A helical surface that mixes aliphatic side chains with many charged ones poses a double problem: a binder must cover the nonpolar patches while accommodating the charges beside them. The target here is prefoldin subunit alpha from a Candidatus Pacearchaeota archaeon, and the binder is a 67-residue minibinder. Nothing was tested at the bench; all structures and binding effects are model predictions.

Target sequence: MDEKEQELLFKLSAYEQQINHLGEQAQAVEKGVNELSSLTESLNDLVKSEGKEIFAPLGRGIFIKSKVLSEDLLVDVGGKNLVKKNIPQTQEMIKEQIEKLEEIKNEIDLAIDKTSKEVEKVISNAKEETN

Starting binder: SSDDEESDKIQVKILKINLLIIKGLLKFRGDKEAVEKVEESLESATPDNAERKYDEASDYLRKLVAQ

Here is the predicted structure of the unmutated complex.
């Protein structure tokens, strides 16, 4: 109704969207870290598994009985470029990916803190303009 | 455990900023009862209740915008 109130509402709504998007990005990064951490732990189960029988996943909860022929892995390193790596090399690659995701999480946290300060300033300035 | 603690801190920060935004709008309109409820939510916010308190605060914002 009031033009000043409408301007304040639009500003704060934009900040709300920005903050919520930062929160969603942080949750996605945390999920990625958790998935990579679980994968690293699962790779430990393959150590000394050559010759053992396993149930290999085909997808959607379907498994096929298989025998492990080698501990060497075929790893997609981006763009469907498949590279042969052993278990320790694959775990080191995953560790580097986790470190990068944790750096991104820290950047998101800093952006949240900066945005919080901007919101506080907008609210403080609006109070000074009211009677 | 450490990673869970960091994620919980970020979620609570997001909730608190959204509550501060809503409180600012409610103060501008002079709705003292709603301001008090949001201040109670700010003081009692925890990782366990953050989603529920965010939903409650979003309901207040939706009603405020519809007026």
């Amino acid at each position: 109704m009031d033009e000043k109130e409408q301007e304040l509402l639009f500003k704060l709504s934009a900040y709300e969207q920005q903050i919520n998007h930062l929160g969603e990005q942080a949750q996605a990064v945390e999920k990625g870290v958790n998935e990579l951490s679980s994968l690293t732990e699962s790779l430990n189960d393959l150590v000394k598994s050559e010759g053992k029988e396993i149930f290999a996943p085909l997808g959607r909860g379907i498994f096929i009985k298989s025998k492990v022929l080698s501990e060497d892995l075929l790893v997609d390193v981006g763009g469907k470029n498949l590279v042969k790596k052993n278990i320790p090399q694959t775990q080191e690659m995953i560790k580097e990916q986790i470190e990068k995701l944790e750096e991104i999480k820290n950047e998101i946290d800093l952006a949240i803190d900066k945005t919080s300060k901007e919101v506080e300033k907008v609210i403080s300035n609006a109070k000074e303009e009211t009677n | 455990s450490s990673d869970d603690e960091e994620s919980d801190k970020i979620q609570v920060k997001i909730l608190k900023i959204n509550l501060l935004i809503i409180k600012g709008l409610l103060k501008f309109r002079g709705d003292k009862e709603a301001v008090e409820k949001v201040e109670e939510s700010l003081e009692s916010a925890t990782p366990d209740n953050a989603e529920r308190k965010y939903d409650e605060a979003s309901d207040y914002l939706r009603k405020l915008v519809a007026q």

Each candidate derives from the parent sequence, the best design up to that point. Replacements always refer to the binder.

The first candidate is D3->P + I10->K + N18->D + F28->H. D3 sits in a loop near target E30 and E102. In the binder's first helix, I10 contacts target K105 and D109, N18 hydrogen-bonds to target N20, and F28 meets target E5, L8 and T130. This binder is predicted to underperform the parent sequence. No reliable pose emerges, though making two nonpolar contact residues more polar is a plausible cost.

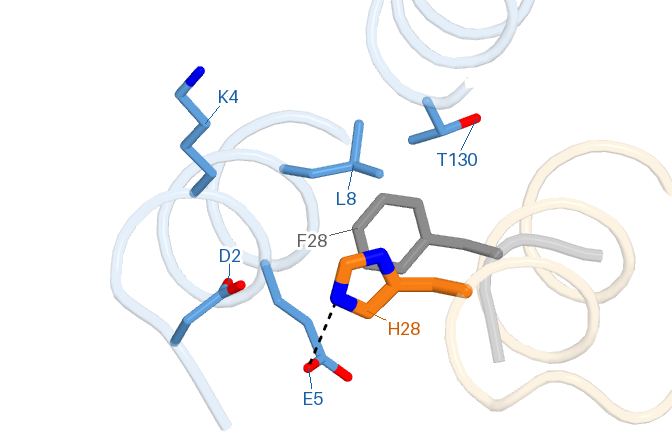
F28->H near target E5, L8 and T130, with the old side chain gray, the new one orange and target residues blue. Each close-up shows one of several predicted models, with close polar atoms joined by dashes; the discussion ignores those that don't recur across predictions.

K27->S replaces a lysine lying close to target K127. When it is introduced, predicted binding improves. Serine only grazes K127, so relief of charge repulsion is the likely reason. Elsewhere, binder Y54 gains a hydrogen bond to target E16, and I10 loses contact with target D109. The replacement is carried forward.

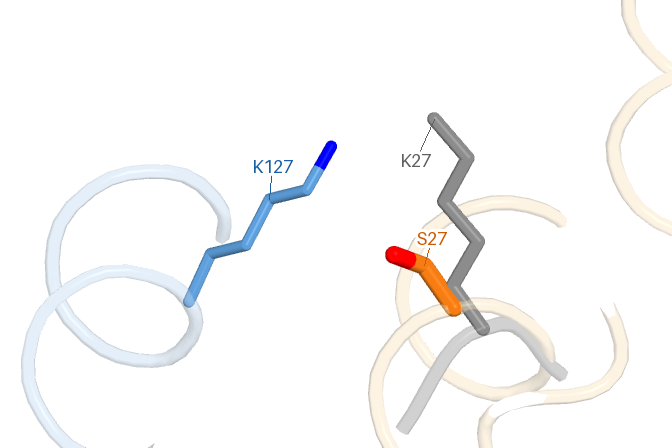
K27->S beside target K127.

I14->Y alters a residue nestled against target I19, G23 and I112. The candidate is expected to bind far more weakly than the parent sequence. It has no dependable pose, suggesting that this nonpolar spot cannot accommodate a large phenolic ring.

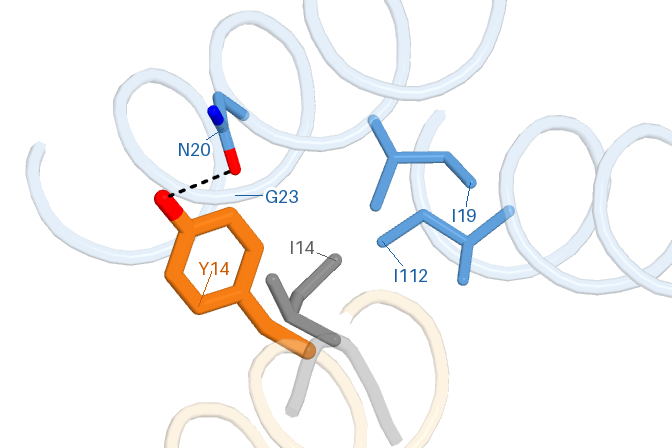
I14->Y among target I19, N20, G23 and I112.

In I17->A + I21->K + F28->M + R29->K, the original I17 touches target I19 and S116, and I21 touches target L12, Y15, E16 and V119. F28 meets target K4, E5, L8 and T130, while R29 pairs with target E5. The binder with these replacements is predicted to fall far below the parent sequence. Its placement is uncertain, but a charge in the largely nonpolar surroundings of position 21 may contribute.

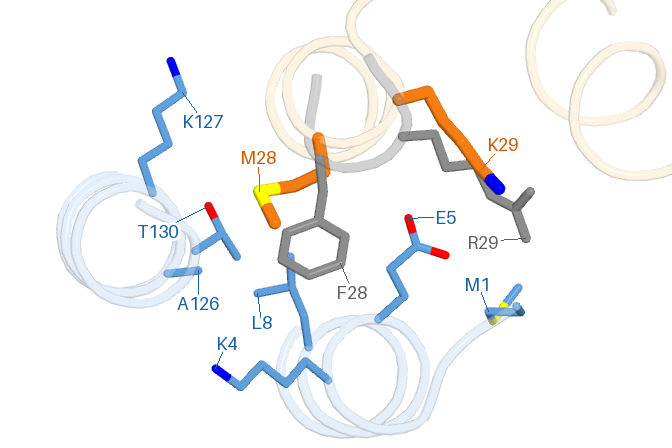
F28->M + R29->K near target K4, E5, L8 and T130.

D3->S + I14->Y + L25->Y + F28->I changes the aspartate near target E30 and E102, the isoleucine against target I19, G23 and I112, and two residues beside target L8, of which L25 also reaches target L9 and L12. When these are introduced, modelled binding weakens. No convincing pose results, and I14->Y, already unfavorable alone, is the leading suspect.

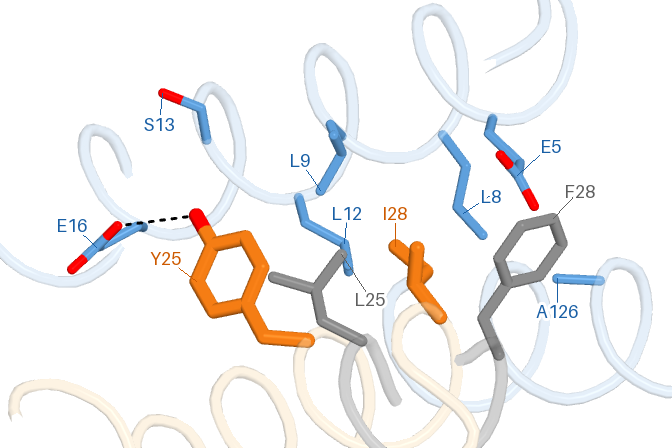
L25->Y + F28->I near target L8, L9, L12 and E16.

L25->I exchanges isomers against target L8, L9 and L12. This candidate roughly matches the parent sequence in predicted binding and is not retained. Isoleucine keeps the L9 and L12 contacts, which apparently suffice.

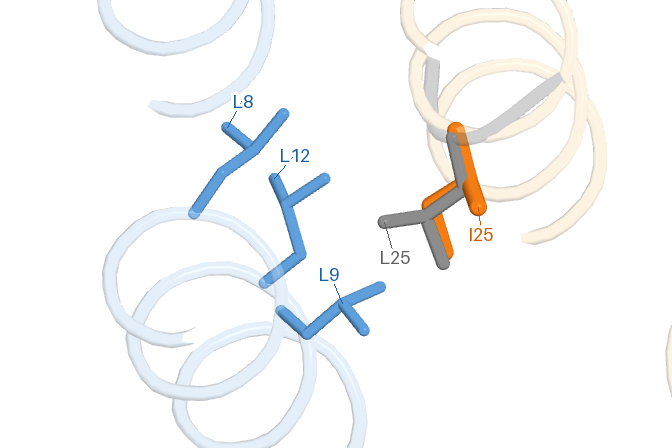
L25->I against target L8, L9 and L12.

The next candidate is S7->R + I17->R + G24->A + L25->E. S7 rests against target E30, I17 against target I19 and S116, and L25 against the target's leucine cluster; G24 skims target L8 and I123. This binder is computed to underperform the parent sequence by a wide margin. The pose is unresolved, although charges at positions 17 and 25 would probably suit their aliphatic neighbors poorly.

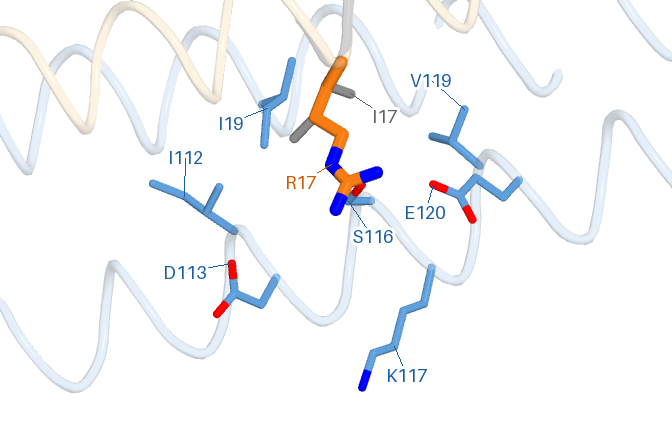
I17->R, laid onto the parent sequence's pose, near target I19, I112, D113 and S116.

I21->P affects the helical residue contacting target L12, Y15, E16 and V119. On its introduction, predicted binding drops sharply, and the binder cannot be placed reliably. Proline lacks the amide hydrogen needed within a helix, so it probably distorts the backbone as well as shrinking the contact.

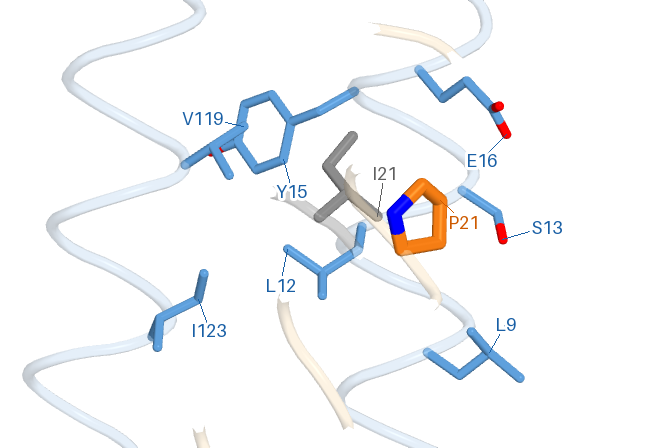
I21->P near target L12, Y15, E16 and V119.

I14->L + L20->I + S27->K + R29->Q involves I14, against target I19, G23 and I112; L20, lightly touching target S116, E120 and I123; S27, near target K127; and R29, paired with target E5. The candidate is expected to bind far less well than the parent sequence. It yields no trustworthy pose. Restored lysine repulsion and a lost salt bridge may contribute, but cannot be separated from the two isomer exchanges.

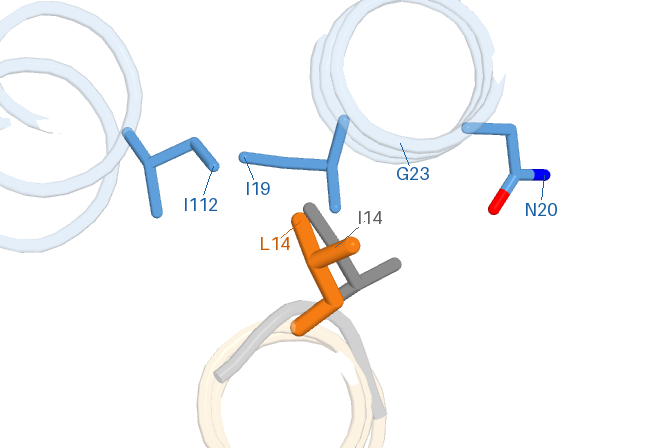
I14->L among target I19, N20, G23 and I112.

L20->P replaces a residue that only brushes target S116, E120 and I123. The resulting binder is predicted to trail the parent sequence badly and has no settled pose. With so little direct contact at stake, disruption of the helix is the likelier cause.

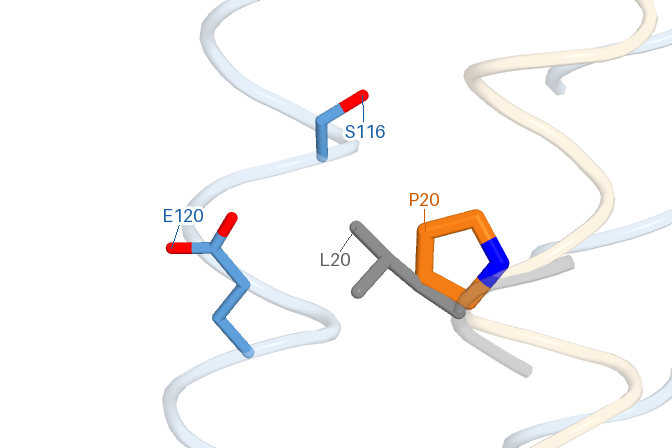
L20->P opposite target S116 and E120.

In K13->F + N18->Y, the lysine forms salt bridges with target D109 and D113 and touches target I112, while the asparagine hydrogen-bonds to target N20. When both aromatics are introduced, modelled binding is greatly weakened. No firm pose is obtained. Phenylalanine cannot complement the two aspartates, a likely cost, though the tyrosine may also matter.

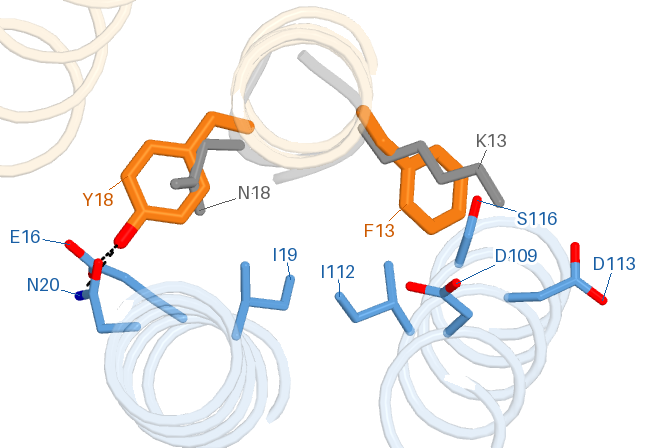
K13->F + N18->Y near target N20, D109, I112 and D113.

D3->S + N18->K + L25->Y + F28->I changes the aspartate near target E30 and E102, the partner of target N20, and two residues at the target's leucine cluster. This candidate is predicted to outperform the parent sequence by a large margin, and all four replacements are kept. S3 hydrogen-bonds to target E30, while K18 retains the N20 bond and adds contact with target I19. Y25 lies against target L9 and L12 and hydrogen-bonds to target E16 and the S13 backbone. I28 covers target L8 and L9, and binder R29 and Y54 lose their bonds to target E5 and E16. Reduced repulsion and a ring offering both packing and hydrogen bonds may explain the gain. The earlier candidate sharing three of these replacements had I14->Y in place of N18->K, so the contrast could reflect either position.

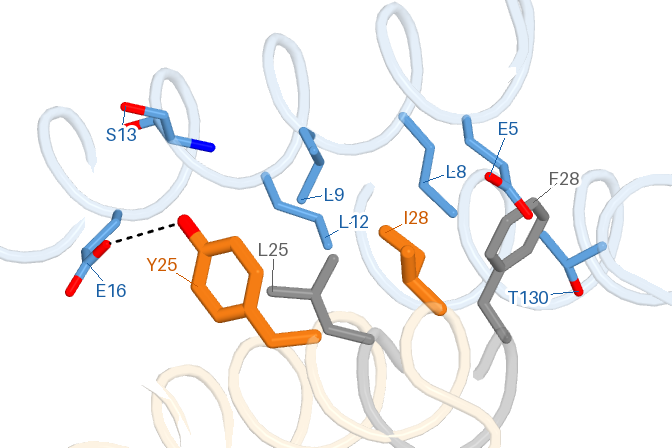
L25->Y + F28->I near target L8, L9, L12, S13 and E16.

I17->L + G24->A alters an isoleucine touching target I19, I112 and S116 and a glycine just within reach of target L12 and I123. The binder with this pair is expected to underperform the parent sequence. L17 trades target I112 for T115 and V119, A24 settles against target L12 and I123, and K18 loses its bond to target N20. The contacts give no clear explanation, though the added methyl may hold the helices slightly apart.

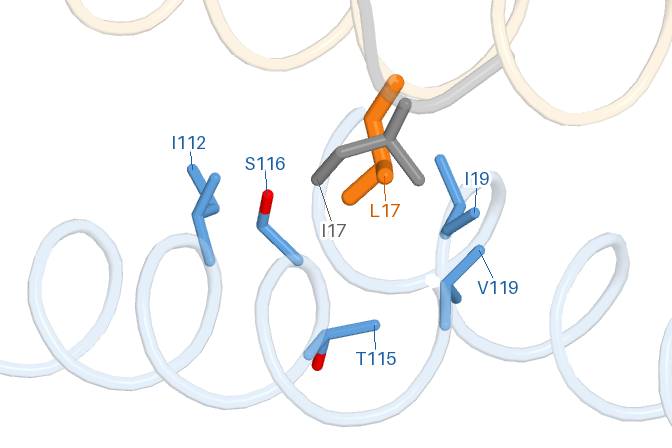
I17->L near target I19, I112, T115, S116 and V119.

S7->W + I17->T replaces the serine beside target E30 and the isoleucine against target I19, I112 and S116. With both introduced, predicted binding improves, and they are carried forward. W7 spreads across target A26, V29, E30 and K105, while T17 keeps the I19 and S116 contacts. Binder S2 gains hydrogen bonds to target E102 and K105 as S3 loses its bond to target E30. The indole's broad coverage plausibly helps, although neither replacement is tested alone.

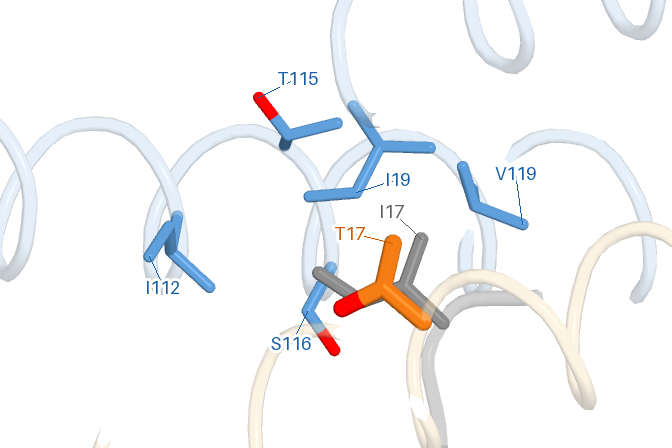
I17->T near target I19, I112 and S116.

In S2->H + I14->S + I21->L + Y25->G, the original S2 bonds to target E102 and K105, and I14 contacts target I19, G23 and I112. I21 meets target Y15, E16 and V119, and Y25 spans target L9, L12, S13 and E16. This candidate falls far short of the parent sequence in computed binding. H2 makes no lasting contact, and S14 and G25 scarcely reach the target, whereas L21 keeps its neighbors and adds target L12. Lost packing and hydrogen bonds probably account for the decline.

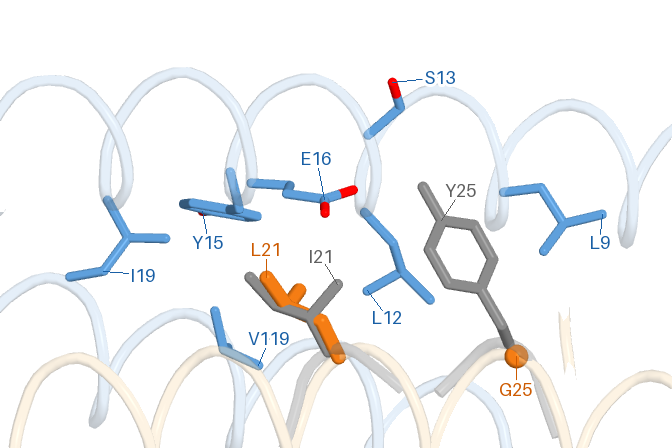
I21->L + Y25->G near target L9, L12, Y15, E16 and V119.

K18->T + I21->Y changes the lysine engaging target I19 and N20 and the isoleucine against target Y15, E16 and V119. This binder is predicted to bind far more weakly than the parent sequence. T18 loses the N20 bond, and Y21 gains one to the target Y15 backbone, but the pose shifts: S2 loses bonds to target E102 and K105, and I14 leaves target G23. The bulky ring may be displacing the helix.

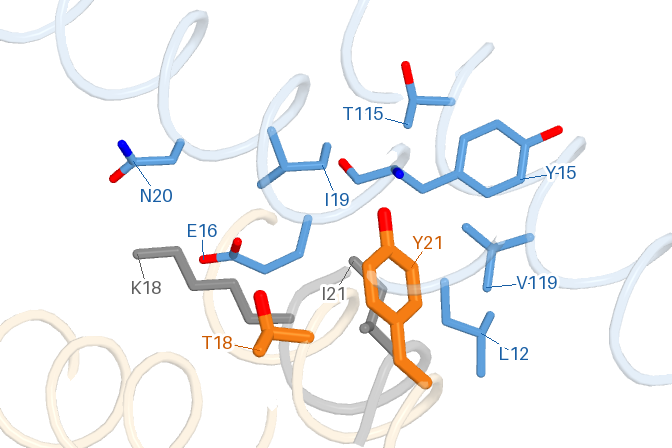
K18->T + I21->Y near target Y15, E16, I19, N20 and V119.

The best design carries D3->S + S7->W + I17->T + N18->K + L25->Y + K27->S + F28->I. It is predicted to bind far better than the starting binder, through a confidently modelled interface.

Final binder: SSSDEEWDKIQVKILKTKLLIIKGYLSIRGDKEAVEKVEESLESATPDNAERKYDEASDYLRKLVAQ

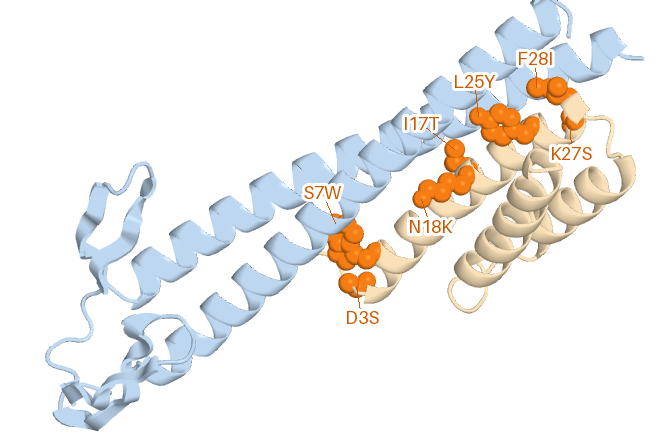
The final complex, with the target pale blue, the binder pale orange and side chains differing from the start as orange spheres.

The predictions favor an unbroken helix with compact aliphatic side chains at its center: binder I14 against target I19, G23 and I112, and I21 against target Y15, E16 and V119, with the smaller threonine accommodated at 17. Aromatics fit farther out, with W7 over target A26 and V29, and Y25 joining I28 on the target's leucine cluster while hydrogen-bonding to target E16. Polar contacts complete the interface: binder K13 with target D109 and D113, K18 with target N20, and S2 with target E102 and K105. Most of these preferences rest on combined replacements. Single replacements argue against tyrosine at 14, proline at 20 or 21, and a lysine at 27 facing target K127. Less directly, the predictions discourage charges at 17, 21 and 25, a bulky ring at 21, and very small side chains at 14 and 25.